Scientist: What surface does this minibinder cover? The target is a nuclear pore complex subunit from Cytophagales, possibly just one domain.

Target: MLDLNILPSQRTPLIDYKLENNKITISGRSIPENAIDFFNPLFKWADSFCSDPNRNKLSIDINLDYFNTSSSKCLIEFFRKMERCSKKGKEVIVNWIYDSQDESMYETGEDFMQIINLPFNMKSI

Starting binder: MDIAELLRRFEKREEEIPPKPDNPDLDDAFFLLDLFAEKAAKRGRKRPSKTLLRYLEEFQRLLEKQ

A model of the two together, with the target as the first chain:
């Protein structure tokens, strides 16, 4: 059974999978003291999603106002898992959501868009 | 600073990384710099993003703490 709901904290983002919407949302601020430990449930979820023959679509909404270096590496690992998932025939897209006044997060999204091999949409709010 | 200069500074300091580093934060900073700076250079970007500059600064700081 695919399920993932991690509530936000002062140092870690919300991570929430909505089955009815085929959507996973990562939002808030990510400065975990141990990023690998924090993101490990997301990695396990990704492996389960990719192996589930009944799940063929996913949108990934990234809506972060800041994330530290170790979180960046974990996000790339998650995206790499999803790239492999997409090569197996699943439809996976990324929505990078940023405050229209946040030039830094816009630039960061543009950087990620260049290195991630998935449909990648920049969305200002 | 332009991307070519950022790459030169990064590459100059790369040899300071010990063969078996015991600091995973340094490995993360190195990985991100190598990945993002190379891609930005290949696309002909002239100026690094603020985020890329932060990765360089963090890489340099972590090297000095070894």

Colleague: Mostly helices, with an adjoining loop. The target's Ile76, Phe112 and Ile115 form a greasy patch, bordered by polar residues such as Thr69, Ser72, Lys73 and Asp111. The binder presents its second and third helices and the loop between them. All structures and outcomes here are a model's predictions, plausible but unverified. We compare each design with the best so far, the reference.

Scientist: The binder's Arg43, in helix 2, hydrogen-bonds to the target's Gln114, and its Glu58, in helix 3, to Thr69. Can Arg43Phe with Glu58Arg be regarded as beneficial?

Colleague: No, the pair is predicted to be highly detrimental. No reliable pose emerges. Phenylalanine cannot hydrogen-bond and arginine reverses the charge at 58, so either could be responsible.

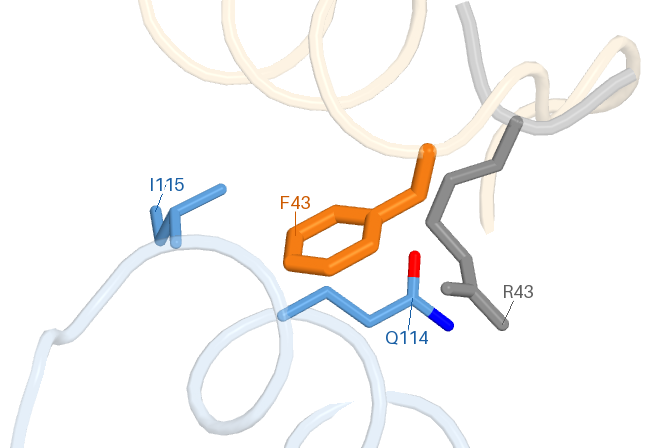
Arg43Phe near Gln114 and Ile115, with the old side chain gray, the new one orange and target residues blue. Each close-up shows one of several predicted models, with close polar atoms joined by dashes; the description keeps to bonds found in a majority of the models.

Scientist: Phe31, in helix 2, lies against the target's Lys73 and Ile76, while Tyr55, in helix 3, hydrogen-bonds to its Ser72. Do Phe31Trp and Tyr55Ser weaken or strengthen the grip?

Colleague: They greatly weaken the predicted grip, leaving the placement uncertain. Serine may be too short to replace tyrosine, and tryptophan too bulky.

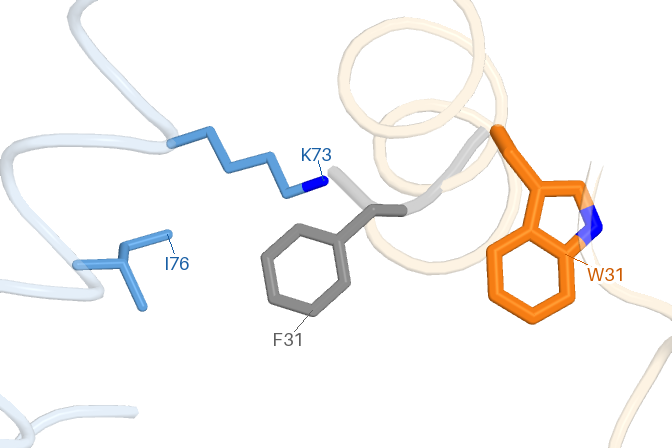
Phe31Trp overlaid on the reference pose, beside Lys73 and Ile76.

Scientist: Phe36, in helix 2, covers the target's greasy patch and Asp111. Would Phe36Arg, with Tyr55Met at the Ser72 contact, be a step backward?

Colleague: Yes, predicted binding worsens sharply, with no dependable pose. Burying a charge in that patch is probably costly, and methionine lacks tyrosine's hydroxyl.

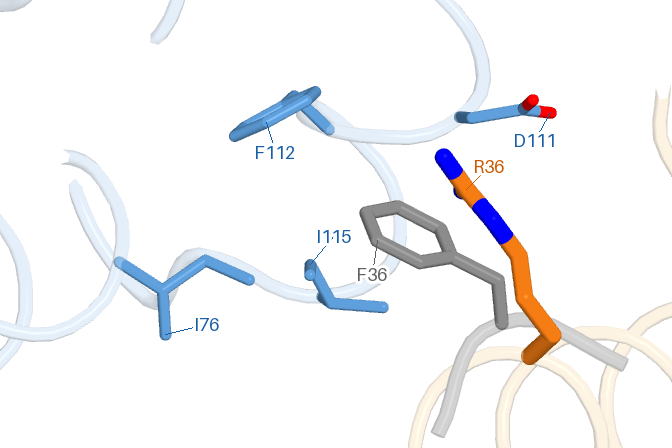
Phe36Arg overlaid on the reference pose, among Ile76, Asp111, Phe112 and Ile115.

Scientist: In helix 2, Lys39 rests on the target's Gln114 and Ile115, and Lys42 has no stable partner. Lys50, in helix 3, grazes Ser104 and Glu107. Are Lys39Arg, Lys42Glu and Lys50Arg beneficial?

Colleague: Yes, by prediction, and this becomes the reference. Arg39 keeps the packing and hydrogen-bonds to the backbone of Gln114, Arg50 forms a salt bridge with Glu107, and Glu42 stays free. Arginine's reach and broad charged tip may help, though the edits share the credit.

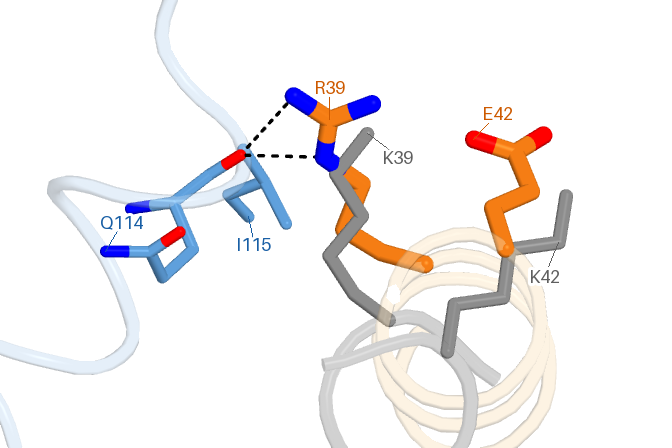
Lys39Arg and Lys42Glu, with Gln114 and Ile115.

Scientist: The binder's loop residue Asn23 makes no lasting contact, Asp25 in helix 2 brushes the target's Ser70, and Tyr55 bonds to Ser72. What do Asn23Ser, Asp25Lys and Tyr55Phe do to the grip?

Colleague: They weaken it greatly in the model. Phe55 packs against Thr69 and Ser72 without the hydrogen bond, and neither Ser23 nor Lys25 holds the target. The missing hydroxyl may matter, but so may the charge reversal.

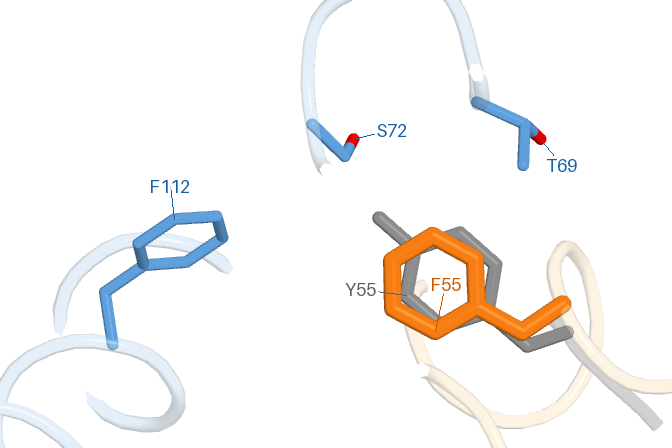
Tyr55Phe beside Thr69, Ser72 and Phe112.

Scientist: Leu32, in helix 2, touches the target's Thr69 and Ser72. Arg61, in helix 3, has no regular partner. Would Leu32Val with Arg61Glu be a step backward?

Colleague: No, a predicted step forward, and both enter the reference. Val32 also touches Lys73, while Glu61 stays unengaged. The binder's Asp28 now meets Ser70, and Arg50 gains a backbone hydrogen bond with Glu107, although Arg43 loses its bond to Gln114. The smaller valine may let the helix settle closer.

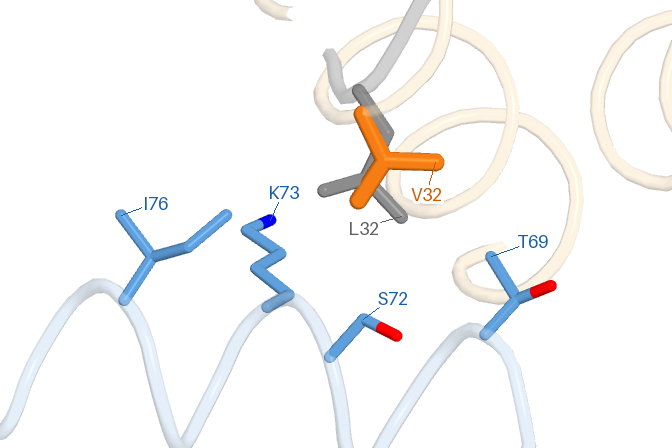
Leu32Val among Thr69, Ser72, Lys73 and Ile76.

Scientist: Asp25 now has no steady contact, and Phe31 lies on the target's Lys73 and Ile76. Can Asp25Lys with Phe31Trp be considered beneficial?

Colleague: No, the model finds them strongly detrimental. Trp31 keeps the same partners and Lys25 finds none, but the binder's Arg54 leaves the target's Tyr66. The larger ring may shift the binder.

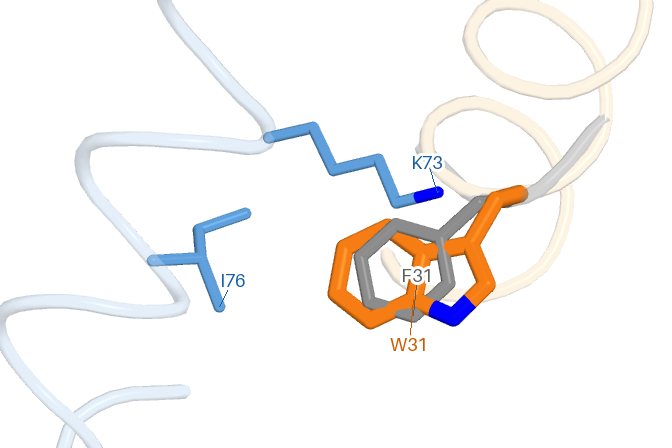
Phe31Trp against Lys73 and Ile76.

Scientist: Do Phe31Thr, at that same contact, and Arg39Tyr, where arginine bonds to the target's Gln114 backbone, weaken or strengthen the grip?

Colleague: The expected grip is far weaker, and the pose is unresolved. Threonine offers much less nonpolar surface, and tyrosine probably cannot reproduce arginine's bonding geometry.

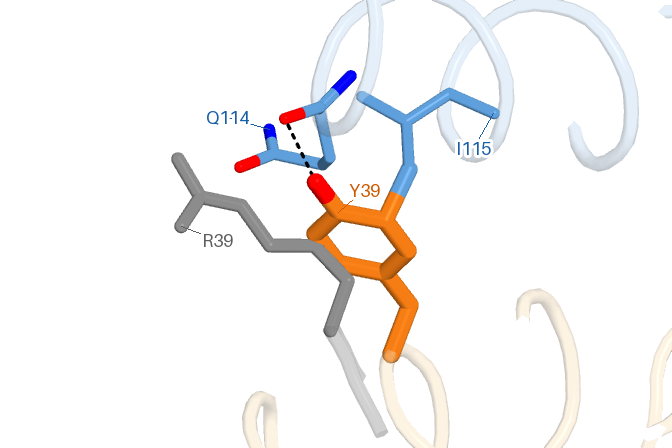
Arg39Tyr near Gln114 and Ile115.

Scientist: Arg43 now only skims the target's Gln114. Arg54, in helix 3, packs and hydrogen-bonds with Tyr66. Would Arg43Met with Arg54Glu be a setback?

Colleague: Yes, a large predicted one. Met43 packs against Gln114 and Glu54 keeps both kinds of contact with Tyr66, yet the binder's Arg50 loses its salt bridge to Glu107. Extra negative charge may be unwelcome near this acidic stretch of the target.

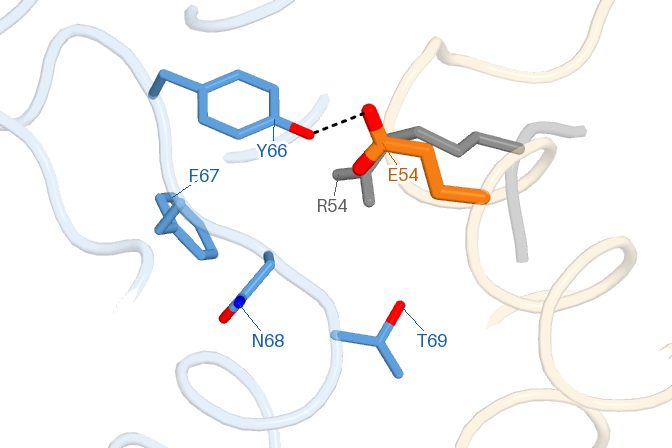
Arg54Glu beside Tyr66, Phe67, Asn68 and Thr69.

Scientist: Asp28, in helix 2, touches the target's Ser70 and forms a salt bridge with Lys73. Glu58 bonds to Thr69. Are Asp28Glu and Glu58Val beneficial?

Colleague: No, they are predicted to be very detrimental, with no trustworthy pose. Glutamate keeps the charge but may overreach, and valine's side chain cannot hydrogen-bond.

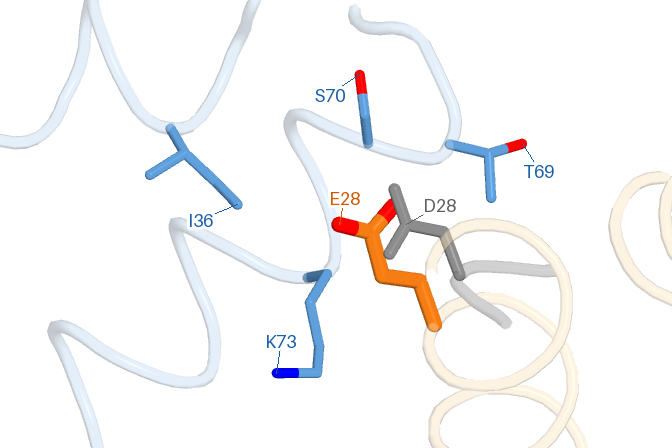
Asp28Glu with the target's Ile36, Thr69, Ser70 and Lys73.

Scientist: Pro24, in helix 2, has no stable contact, Phe31 meets the target's Lys73 and Ile76, and the loop's Arg45 forms a salt bridge with Asp111. How do Pro24Gln, Phe31Trp and Arg45Lys affect the grip?

Colleague: They weaken it severely, by prediction. Gln24 just grazes Lys73, Trp31 keeps its partners, and Lys45 lets go of Asp111. Positive charge alone apparently does not secure that bridge, though its loss may be only part of the cost.

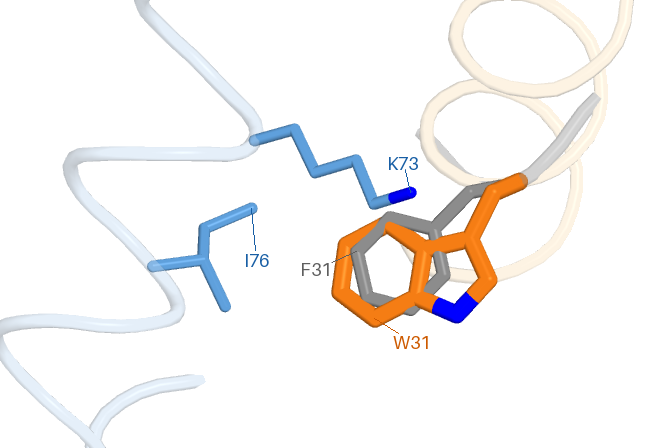
Phe31Trp next to Lys73 and Ile76.

Scientist: In the reference, Arg50 pairs with the target's Glu103 and Glu107, and Glu58 with Thr69. Would Arg50Lys with Glu58Met be a step backward?

Colleague: Yes, modelled binding deteriorates badly and no clear pose remains. The starting binder docked with lysine at 50, which casts more suspicion on losing Glu58's polar tip.

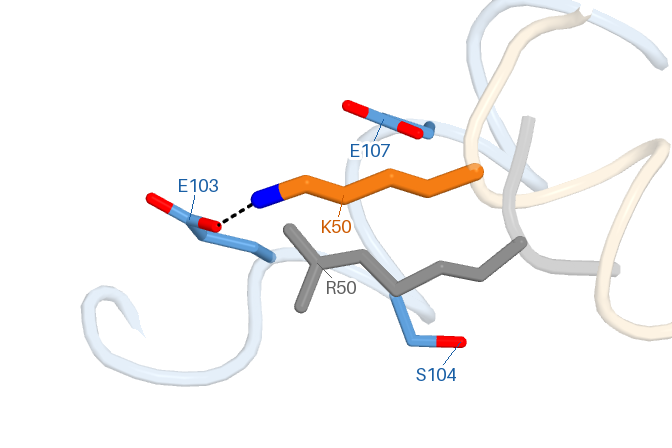
Arg50Lys near Glu103, Ser104 and Glu107.

Scientist: Can Asp28Ser and Glu58Asn, replacing the acids that hold the target's Lys73 and Thr69, be regarded as beneficial?

Colleague: No, they are detrimental in the prediction. Ser28 touches Lys73 without a salt bridge, and Asn58 still hydrogen-bonds to Thr69. Keeping that bond may explain why the decline is milder than with the other replacements at 58.

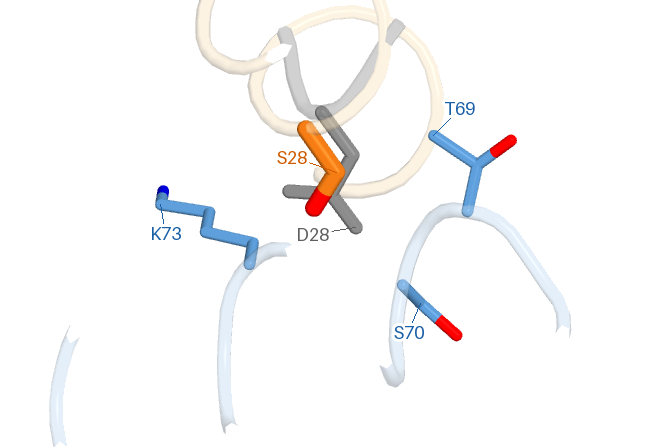
Asp28Ser beside Thr69, Ser70 and Lys73.

Scientist: Leu35, in helix 2, joins Phe36 on the target's Ile76 and Ile115, while Arg50 holds its glutamates. Do Leu35Glu, Phe36Asn and Arg50Pro loosen or tighten the grip?

Colleague: They loosen the computed grip drastically, leaving no credible pose. Polar groups probably suit the greasy patch poorly, and proline forfeits the salt bridges.

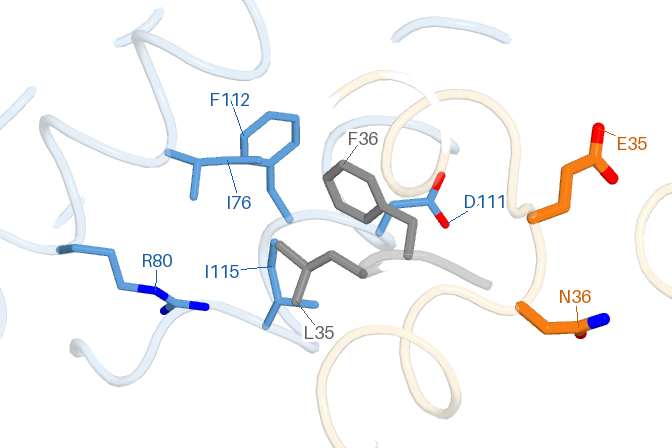
Phe36Asn and Leu35Glu overlaid on the reference pose, with Ile76, Arg80, Asp111, Phe112 and Ile115.

Scientist: Asp28 pairs with the target's Lys73, and Val32 nestles against Thr69, Ser72 and Lys73. Would Asp28Leu with Val32Gln set the binder back?

Colleague: Yes, predicted binding is far worse, and the binder's position is uncertain. Leucine cannot balance the lysine's charge, and glutamine may fit poorly where nonpolar residues sat.

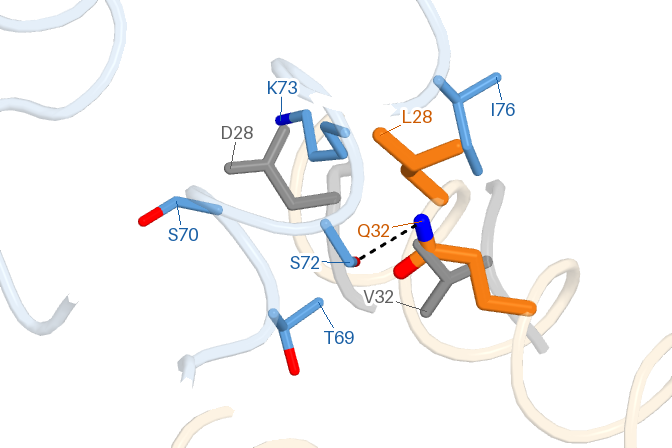
Val32Gln and Asp28Leu among Thr69, Ser70, Ser72, Lys73 and Ile76.

Scientist: Ile17 and Pro19 sit in a binder loop with no lasting target contact. Are Ile17Met and Pro19Lys beneficial?

Colleague: Yes, the model favors them, and they join the reference. Neither new residue engages the target, and Arg54 even loses its hydrogen bond to the target's Tyr66. The contacts do not explain the gain.

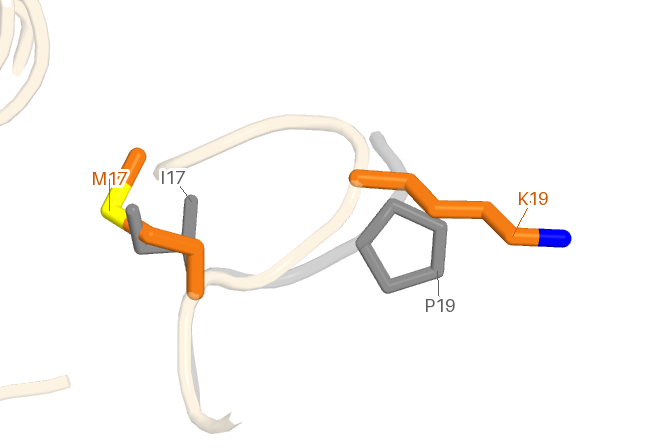
Ile17Met and Pro19Lys, with no target residue close enough to draw.

Scientist: Phe31 rests on the target's Lys73 and Ile76, Tyr55 meets Thr69 and Ser72, and Leu52, in helix 3, has no steady target partner. Do Phe31Leu, Leu52Lys and Tyr55Leu weaken or strengthen the grip?

Colleague: They are expected to weaken it greatly, and no convincing pose appears. Both rings and the hydroxyl are gone, and Lys52 might disturb the binder's own packing.

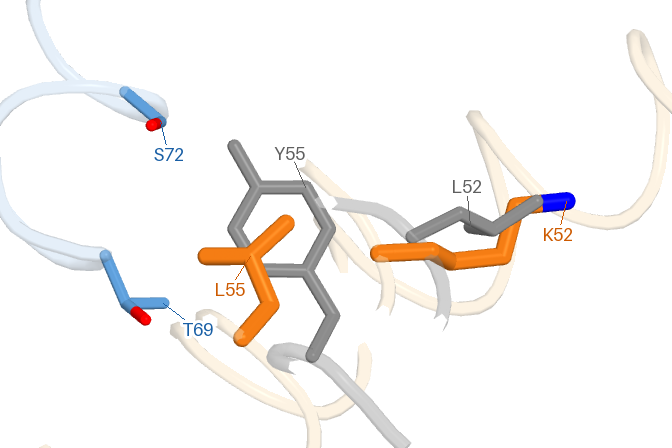
Tyr55Leu and Leu52Lys, with Thr69 and Ser72.

Scientist: Asp25 and the loop's Lys46 make no stable contacts, while Phe31 keeps its usual partners. Would Asp25Lys, Phe31Trp and Lys46Glu be a step backward?

Colleague: Yes, predicted binding worsens. Trp31 again lies on the target's Lys73 and Ile76, and Lys25 and Glu46 stay free, so the contacts offer little explanation. The drop is smaller than without Lys46Glu, but the reference has also changed.

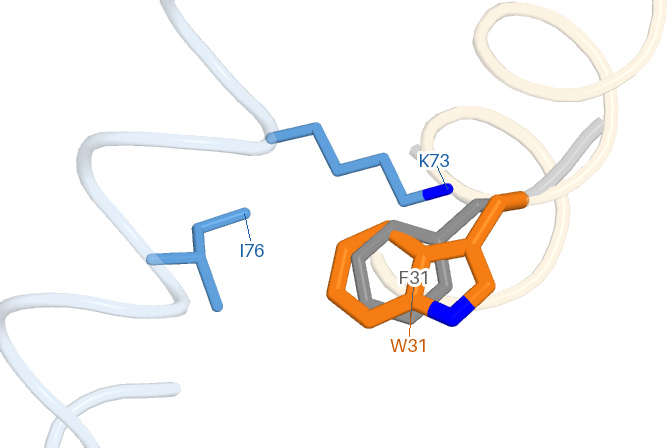
Phe31Trp alongside Lys73 and Ile76.

Scientist: Phe36 covers the target's greasy patch. In helix 3, Thr51 hydrogen-bonds to its Thr108 and Arg54 leans on Tyr66. Can Phe36Leu, Thr51Leu and Arg54Trp be regarded as beneficial?

Colleague: No, they are predicted to be highly detrimental, without a reliable pose. Leu36 may underfill the patch, Leu51 lacks a hydroxyl, and Trp54 could crowd the target's loop.

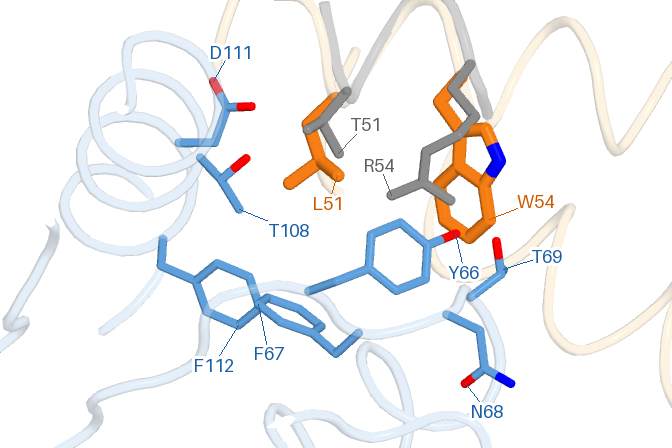
Arg54Trp and Thr51Leu overlaid on the reference pose, with Tyr66, Phe67, Asn68, Thr69, Thr108, Asp111 and Phe112.

Scientist: Which design comes out best overall?

Colleague: The one carrying Ile17Met, Pro19Lys, Leu32Val, Lys39Arg, Lys42Glu, Lys50Arg and Arg61Glu. It is predicted to bind far better than the start, with a confidently modelled interface.

Final binder: MDIAELLRRFEKREEEMPKKPDNPDLDDAFFVLDLFAERAAERGRKRPSRTLLRYLEEFQELLEKQ

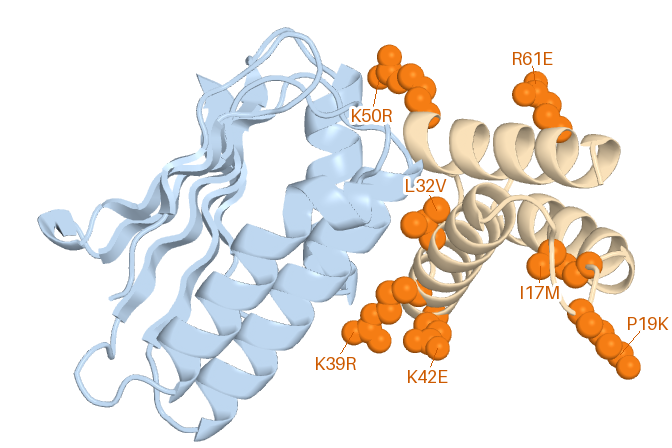
The final complex, target pale blue and binder pale orange, with side chains that differ from the start as orange spheres.

Scientist: So what does this target want from a binder?

Colleague: The predictions favor a nonpolar center, with the binder's Phe31, Leu35 and Phe36 spread across the target's Ile76, Phe112 and Ile115, and a compact Val32 beside Thr69 and Lys73. Around it, they favor matched polar partners: the binder's Asp28 for Lys73, Arg39 for the Gln114 backbone, Arg45 for Asp111, and Arg50 for Glu103 and Glu107. Along helix 3, Thr51, Tyr55 and Glu58 hydrogen-bond to the target's Thr108, Ser72 and Thr69, while Arg54 rests on Tyr66.

They disfavor polar or charged residues on the greasy patch, larger or smaller side chains at 31, and giving up Tyr55's hydroxyl or the acids at 28 and 58. Since edits always came in groups, each single preference remains an inference.